The target is a bacterial peptidase S24/S26A/S26B/S26C domain-containing protein.

Target sequence: MDMTLSDSQARGQRVKILRALANLDRKNVEERYHINFNTLKGWELARHGGLTENGAKKILMMCECEGIQCTLDWILYGIGMGPFFEKNLKPPLSTTHYDATEKKILRELMFFEENNKNTLSMKITDHDMAPFYQKNDYVAGIQCQNHEIDKLLNSPCIIKLNSKKTLILRILKKEKEEDDYYLLGYAPHCKKQHIHFSKIECISGVIWHRLPFEER

Starting minibinder: QYFSFIRSSLRSFFSPQDRLKQEAMEVLARLERNPSEEDFERLISLLEQEGVDEEAEFARRFLKAWKE

A model of the two together, with the target as the first chain:
């Protein structure tokens, strides 16, 4: 027999998952969020039609307070990206601190990384690519195969150098008579940096660029 | 949809040739088709071996809710 969950049963399962991710029993939820224990149990077990939209808003509030990122659409309908721990939003390859607006940007980056293979991404930390790429902007792209690096010449590249923990954004250049590369920025004071191709751990062009501005 | 967080972590943390990454991605694909306790426990073990403890904790809490 094919046993599929009704809409209310699926909502109940998602509530159970969110409560478990928050590491709360139903009594904890009642004490902290004033959701009656039996009401919550009824939502989880799909009693009397199960979770309501108003109930889902309360569950979303619980998630926000407990550091769980999720959406009302996911709670109600199971659509969109599923839940994850807010503390696990990580800036790419850095130890930078981030604020509430950056959490939204990092979620957008997470979607980019989910929908593409072999990505490379960074938060810009210097001024050498100004004005077109500014400090605190985010950039991302798809890693280039080693034999295809020359296709990225004269374009902005996200570059990981061996032995460095950080990424840089620079224009990749090559002297006509040399097998080695050099890096430049757009800013007039950016110094030319020569690199041997073996020092490049991974490299990507830029196909995604996010400015840190308020949503509209 | 449930496992976007773990999938993203595996892609970011490991090279494409990493044997443990490849196995974890296969287990994730199986879990998405047909959840089982055995596959959850295997995923948790792989994540712990790789030192991605927050992802392992996510999976443990998910398994607990799924079994409930």
């Amino acid at each position: 027999m094919d046993m599929t969950l009704s809409d209310s049963q699926a909502r109940g399962q998602r509530v159970k998952i969110l409560r478990a991710l928050a590491n709360l029993d139903r009594k904890n939820v009642e004490e902290r969020y004033h959701i009656n224990f039996n009401t919550l149990k009824g939502w989880e077990l799909a009693r009397h039609g199960g979770l309501t939209e108003n109930g889902a808003k309360k569950i979303l509030m619980m998630c926000e307070c407990e550091g769980i990122q999720c959406t009302l659409d996911w709670i109600l309908y199971g659509i969109g990206m599923g839940p994850f721990f807010e503390k696990n939003l990580k800036p790419p390859l850095s130890t930078t601190h981030y604020d509430a607006t950056e959490k939204k940007i990092l979620r957008e980056l997470m979607f980019f990384e989910e929908n593409n293979k072999n990505t490379l991404s960074m938060k810009i930390t210097d001024h050498d690519m100004a004005p077109f790429y500014q400090k605190n902007d985010y950039v991302a792209g798809i890693q280039c195969q080693n034999h295809e690096i020359d296709k990225l010449l004269n374009s902005p590249c996200i570059i990981k150098l061996n032995s460095k923990k950080t990424l840089i954004l620079r224009i990749l250049k090559k002297e006509k008579e040399e097998d080695d590369y050099y890096l430049l920025g757009y800013a007039p004071h950016c110094k030319k940096q020569h690199i041997h191709f073996s020092k490049i751990e991974c490299i990507s062009g830029v196909i995604w660029h996010r400015l840190p501005f308020e949503e509209r | 949809q449930y496992f976007s967080f773990i999938r993203s972590s595996l892609r970011s943390f490991f090279s494409p040739q990493d044997r443990l990454k490849q196995e974890a991605m296969e287990v994730l694909a199986r879990l998405e088709r047909n959840p089982s306790e055995e596959d959850f426990e295997r995923l948790i073990s792989l994540l712990e071996q790789e030192g991605v403890d927050e992802e392992a904790e996510f999976a443990r809490r998910f398994l607990k809710a799924w079994k409930e």

All structures and outcomes here are computational predictions, untested by experiment.

## Trial 1: Tyr2 and Glu54

With p.Tyr2Phe/p.Glu54Tyr, the binder ranks worse than the starting design. The pair removes a hydroxyl from the N-terminal loop and trades a charge for a ring in helix 4. Neither design docks convincingly, so contacts cannot explain the difference.

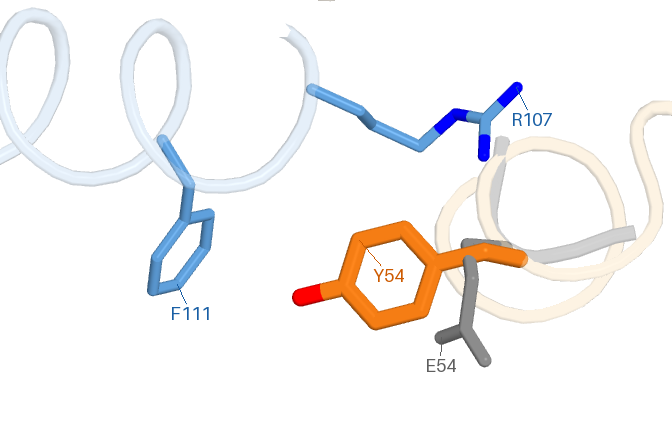
The p.Glu54Tyr site, superposed near target Arg107 and Phe111, with the old side chain gray, the new one orange and target residues blue. Only one of the repeated predictions is pictured each time, with dashes for its possible hydrogen bonds; some don't hold up in repeat predictions, and the text doesn't count them.

## Trial 2: Arg7

The substitution p.Arg7Pro also ranks worse. There is still no reliable complex to inspect, but proline lacks a backbone amide hydrogen and may disrupt the binder's helix 1.

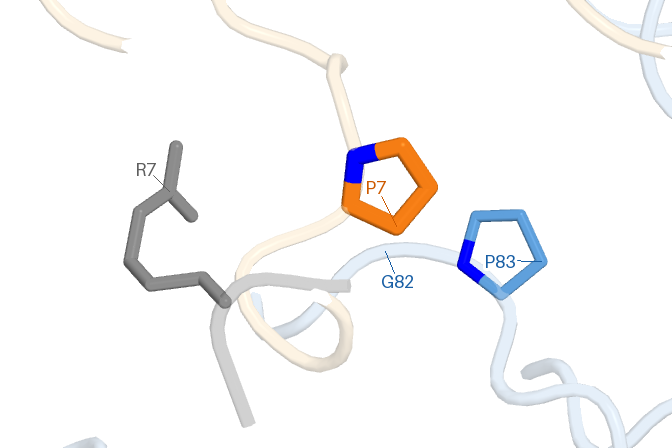
An overlay of p.Arg7Pro, with target Gly82 and Pro83.

## Trial 3: Phe13

Making p.Phe13Tyr leaves the ranking essentially unchanged. The binder's placement is uncertain with or without this extra hydroxyl in helix 1, and the starting sequence remains the best design so far.

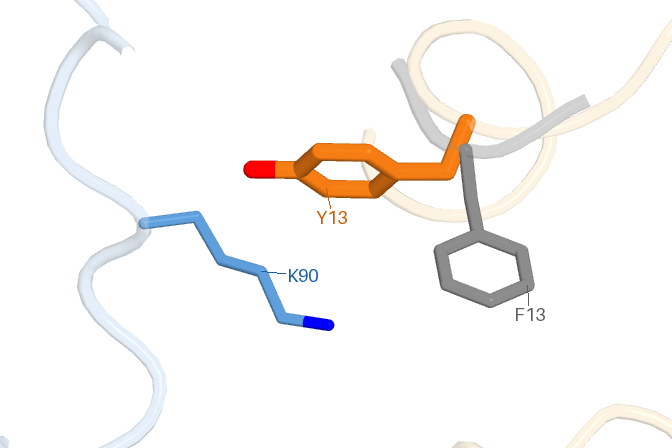
The p.Phe13Tyr site with target Lys90.

## Trial 4: Gln1 and Ser12

The pair p.Gln1Ser/p.Ser12Met ranks better and is carried forward. The binder now takes up a credible position, with Met12 in its helix 1 resting against Leu106 in a target helix, and its Ser1 just grazing target Gly82. A flexible, nonpolar methionine suits a leucine surface, which makes it a tempting explanation, but the two substitutions arrive together and their effects cannot be separated.

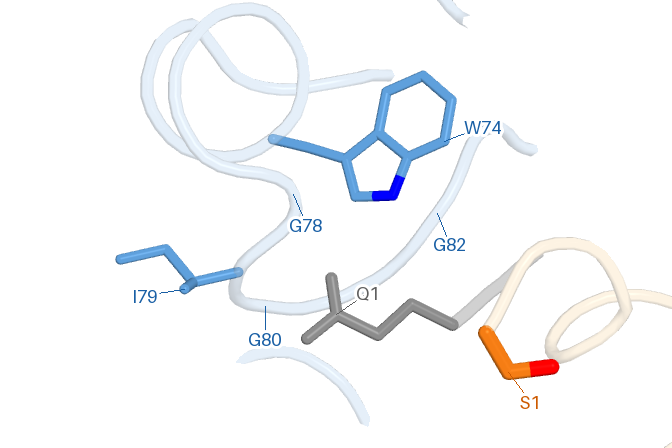
The p.Gln1Ser site with target Trp74, Ile79 and Gly82.

## Trial 5: Phe13

On this new background, p.Phe13Tyr ranks worse and is dropped. Binder Phe13 nestles among target Thr96, Tyr98, Lys103 and Leu106, whereas the tyrosine variant has no dependable placement. A hydroxyl that made little difference in trial 3 may be hard to accommodate once the ring has close neighbours.

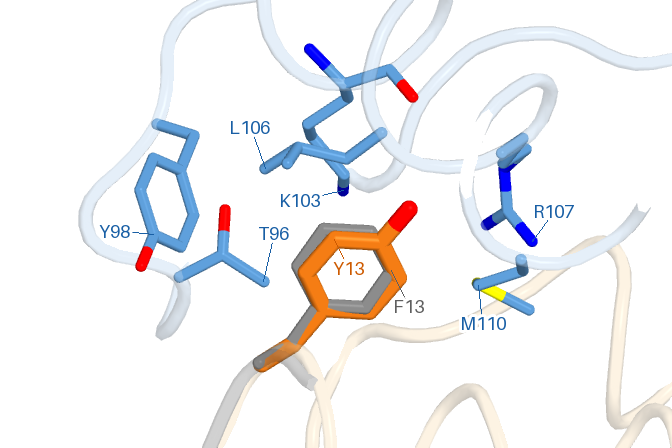
An overlay of p.Phe13Tyr, with target Thr96, Tyr98, Lys103 and Leu106.

## Trial 6: Phe58

The substitution p.Phe58Thr is expected to reduce affinity sharply. From the binder's helix 4, Phe58 covers a hydrophobic patch made of target Leu21, Pro83 and Phe85. With threonine the docking becomes uncertain, probably because a short, partly polar side chain cannot span that patch.

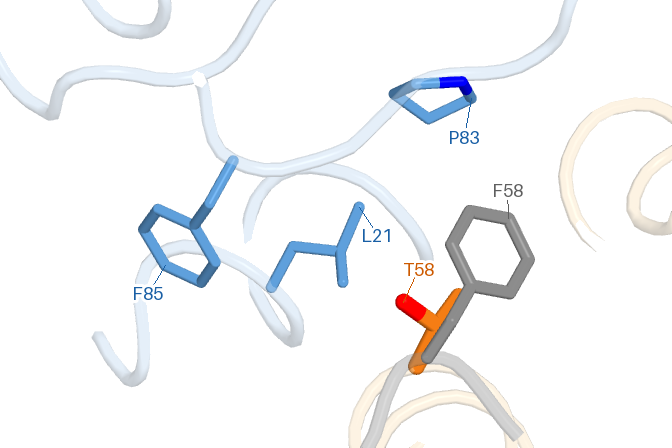
The p.Phe58Thr site with target Leu21, Pro83 and Phe85.

## Trial 7: Phe40

The design ranks far worse with p.Phe40Gln. Binder Phe40, in helix 3, only brushes target Met1, too little contact to explain why the variant no longer docks reliably. The ring may instead help hold the binder's own helices together.

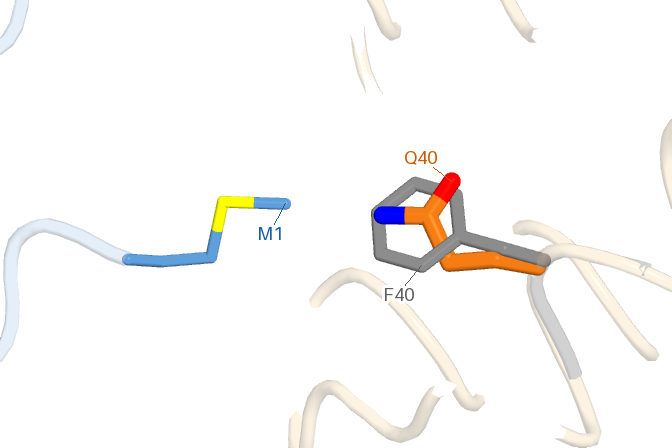
An overlay of p.Phe40Gln, with target Met1.

## Trial 8: Pro35

Reduced affinity is expected from p.Pro35Ala. Pro35, in a binder loop, lies against target Met1, which the smaller alanine scarcely reaches. Binder Phe13 also loses its contact with target Thr96. Proline plausibly supplies both nonpolar surface and a stiffer loop.

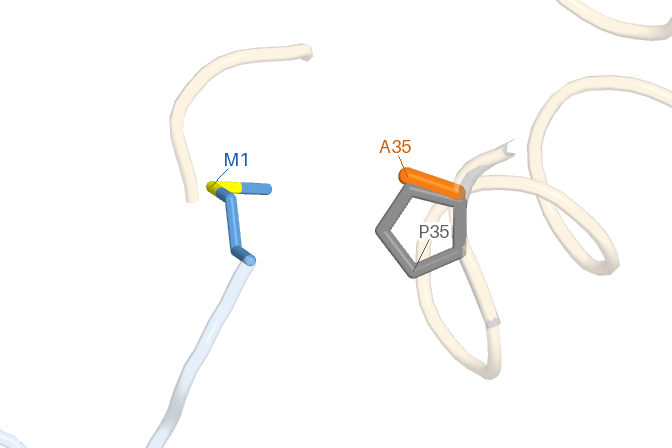
The p.Pro35Ala site with target Met1.

## Trial 9: Phe5

The p.Phe5Leu variant ranks far worse. In the binder's helix 1, Phe5 meets target Phe84, Phe85 and Arg107, and with leucine there is no trustworthy complex. Hydrophobicity alone seems insufficient here, perhaps because the two target rings pair better with a flat aromatic partner.

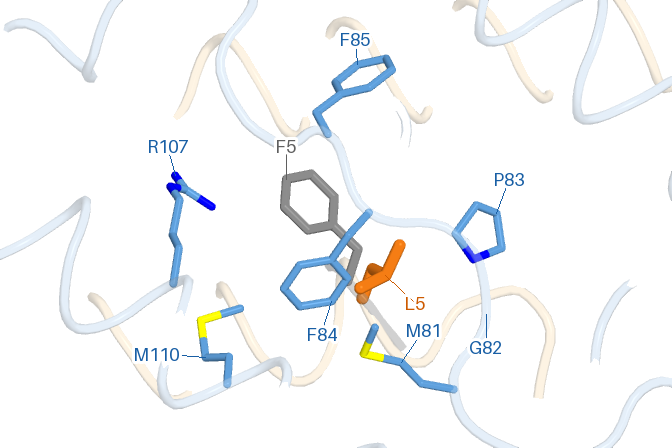
An overlay of p.Phe5Leu, with target Phe84, Phe85 and Arg107.

## Trial 10: Phe58

The substitution p.Phe58Tyr is expected to enhance affinity greatly, and it joins Ser1 and Met12 in the best design so far. The ring keeps its contacts with target Leu21, Pro83 and Phe85, while the new hydroxyl hydrogen-bonds to the backbone of Pro83. This probably fixes the ring against the target loop at no cost in packing.

The interface also adjusts elsewhere. Binder Ser4 and Ser8 settle against target Phe84, binder Phe13 leaves target Thr96 and picks up Pro91, and binder Glu68 gives up a salt bridge to target Arg19. The benefit may therefore extend beyond the hydrogen bond itself.

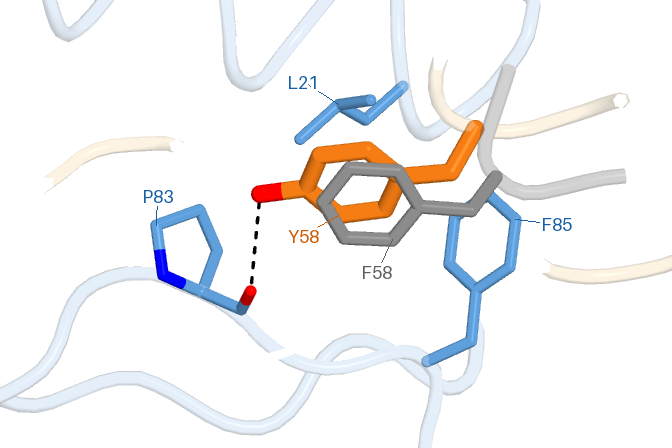
The p.Phe58Tyr site with target Leu21, Pro83 and Phe85.

## Trial 11: Arg11 and Phe13

Together, p.Arg11Pro/p.Phe13Leu rank far worse. Binder Arg11 only skims target Glu113 and Glu114, while binder Phe13 lies against target Pro91 and Pro92. The variant cannot be placed with confidence. Proline may distort helix 1, and leucine may match the target's proline rings less well than an aromatic does, so either could be responsible.

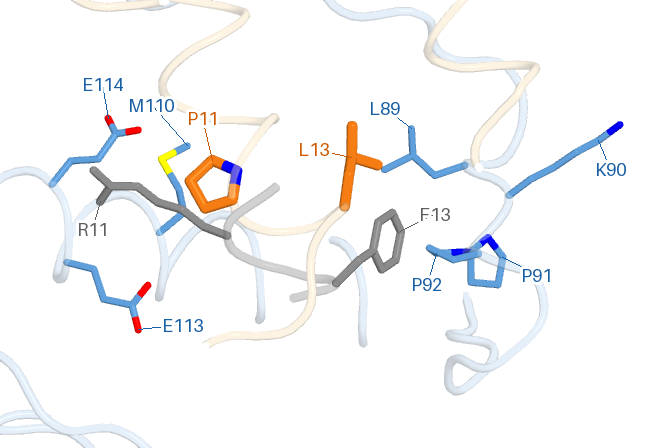
An overlay of p.Arg11Pro/p.Phe13Leu, with target Pro91, Pro92, Glu113 and Glu114.

## Trial 12: Phe5

A large reduction in affinity is expected from p.Phe5Trp. Tryptophan still contacts target Phe84 and Phe85, but the binder shifts. Its Met12, Glu57 and Tyr58 gain contacts with target Leu109, Phe85 and Phe84, respectively, while its Ser4 and Ser8 come away from Phe84 and its Phe13 from target Pro91. Taken with the leucine result, this suggests a site fitted to a phenyl ring, where the new contacts do not make up for displacing the binder.

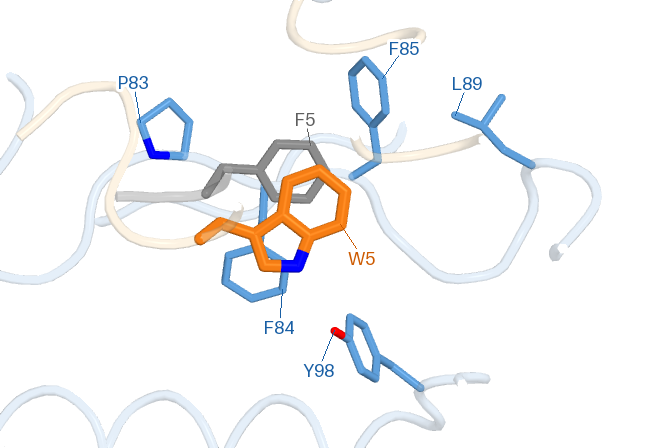
The p.Phe5Trp site with target Pro83, Phe84 and Phe85.

## Trial 13: Tyr58

With p.Tyr58His, the design ranks far worse. Binder Tyr58 both covers target Leu21, Pro83 and Phe85 and bonds to the Pro83 backbone, whereas the histidine variant has no clear docking position. Histidine can form hydrogen bonds too, but it is smaller and more polar. Since phenylalanine supports docking and threonine does not, a six-membered ring appears to be the basic need, with the hydroxyl a valuable addition.

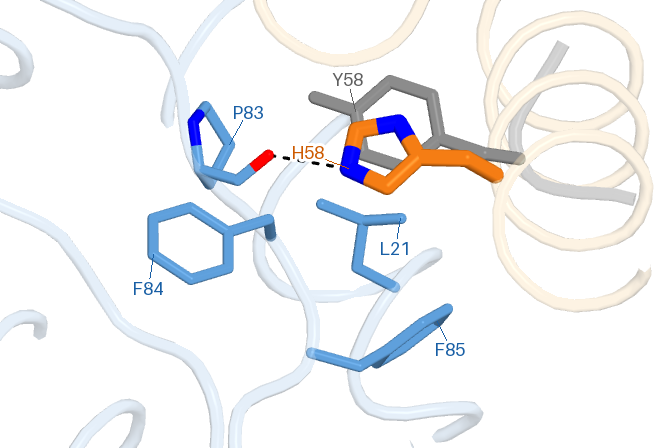
The p.Tyr58His site with target Leu21, Pro83, Phe84 and Phe85.

## Trial 14: Arg7 and Phe13

The combination p.Arg7Val/p.Phe13Val is expected to reduce affinity severely. Beforehand, binder Arg7 lightly touches target Glu114 and binder Phe13 rests on target Pro91 and Pro92. Afterwards the complex is too uncertain to read. Losing the ring could matter, as could putting two β-branched residues, which are poor helix formers, into helix 1.

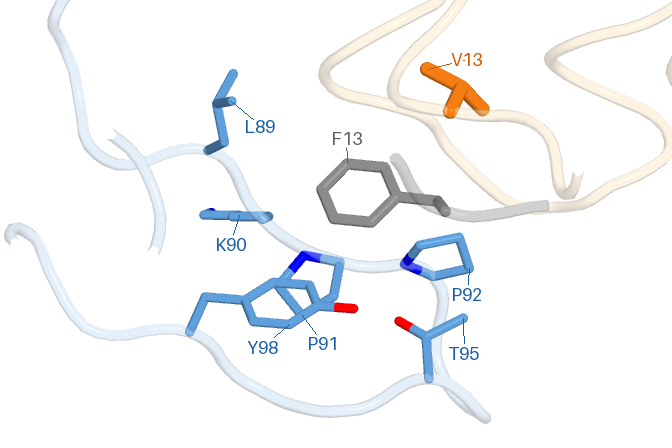
An overlay of p.Phe13Val, with target Pro91, Pro92 and Tyr98.

## Trial 15: Glu32

Introducing p.Glu32Ile makes the design rank far worse. Glu32, in the binder's helix 2, has only a glancing contact with target Met1, yet the variant loses its well-defined placement. The contacts do not account for this result.

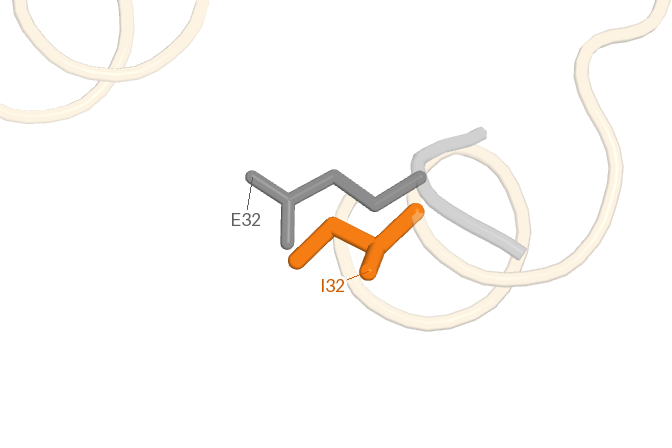
An overlay of p.Glu32Ile, with no target residue near enough to draw.

## Trial 16: Glu68

The substitution p.Glu68Gln ranks better and is kept. The binder's C-terminal residue hydrogen-bonds through its backbone to target Lys16 both before and after. Its salt bridge to target Arg19 has been absent since trial 10, so the charge may be dispensable.

The contact changes lie at the other end of the chain. Binder Ser1 switches its backbone hydrogen bond from target Gly82 to Glu114, and binder Ser4 gains hydrogen bonds to Glu114 and the Gly82 backbone. These could underlie the improvement, though how glutamine brings them about is unclear.

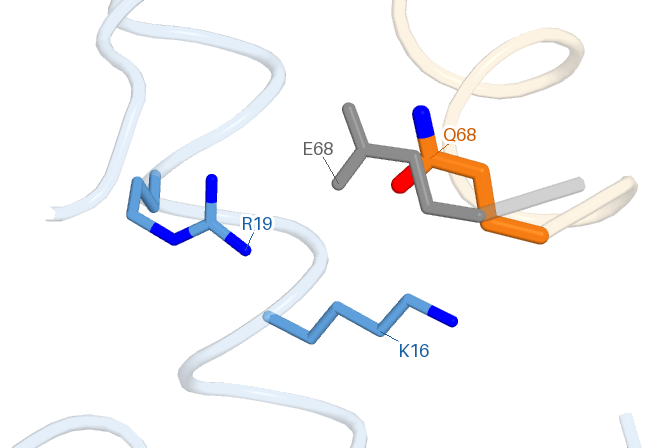
The p.Glu68Gln site with target Lys16 and Arg19.

## What this target wants

The best design overall carries p.Gln1Ser/p.Ser12Met/p.Phe58Tyr/p.Glu68Gln. It ranks far better than the start and has a confidently predicted interface.

Final sequence: SYFSFIRSSLRMFFSPQDRLKQEAMEVLARLERNPSEEDFERLISLLEQEGVDEEAEYARRFLKAWKQ

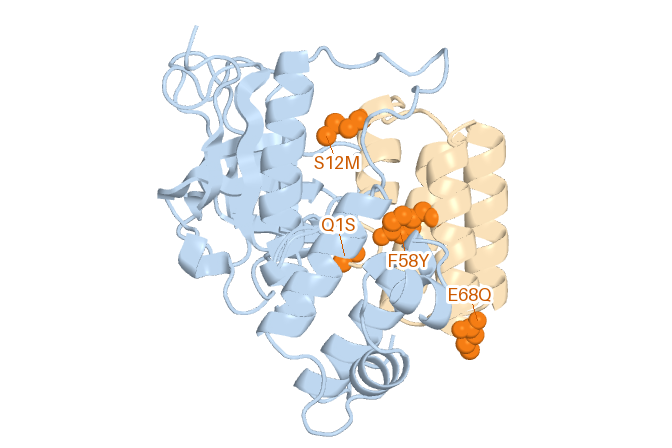
The final complex, with the target pale blue, the binder pale orange and side chains that differ from the start as orange spheres.

The predictions favor well-fitted aromatic rings against the target's Pro83–Phe85 loop. Binder position 58 does best with tyrosine, which combines hydrophobic packing with a hydrogen bond to the target backbone. Position 5 prefers phenylalanine to leucine or tryptophan. Phenylalanine is also favored at position 13, beside target Pro91 and Pro92, although its aliphatic replacements appear only in paired substitutions.

Around these rings, the favored design sets nonpolar Met12 against the target helix bearing Leu106, and Pro35 against target Met1. Its small, polar Ser4 supplies hydrogen bonds, its Arg7 and Arg11 form salt bridges with target Glu114 and Glu113, and neutral glutamine is preferred to glutamate at its C-terminus.

The predictions argue against shrinking the interface rings, enlarging binder Phe5 or putting proline into helix 1. They also favor keeping binder Glu32 and Phe40, since a residue that hardly meets the target can still be costly to replace.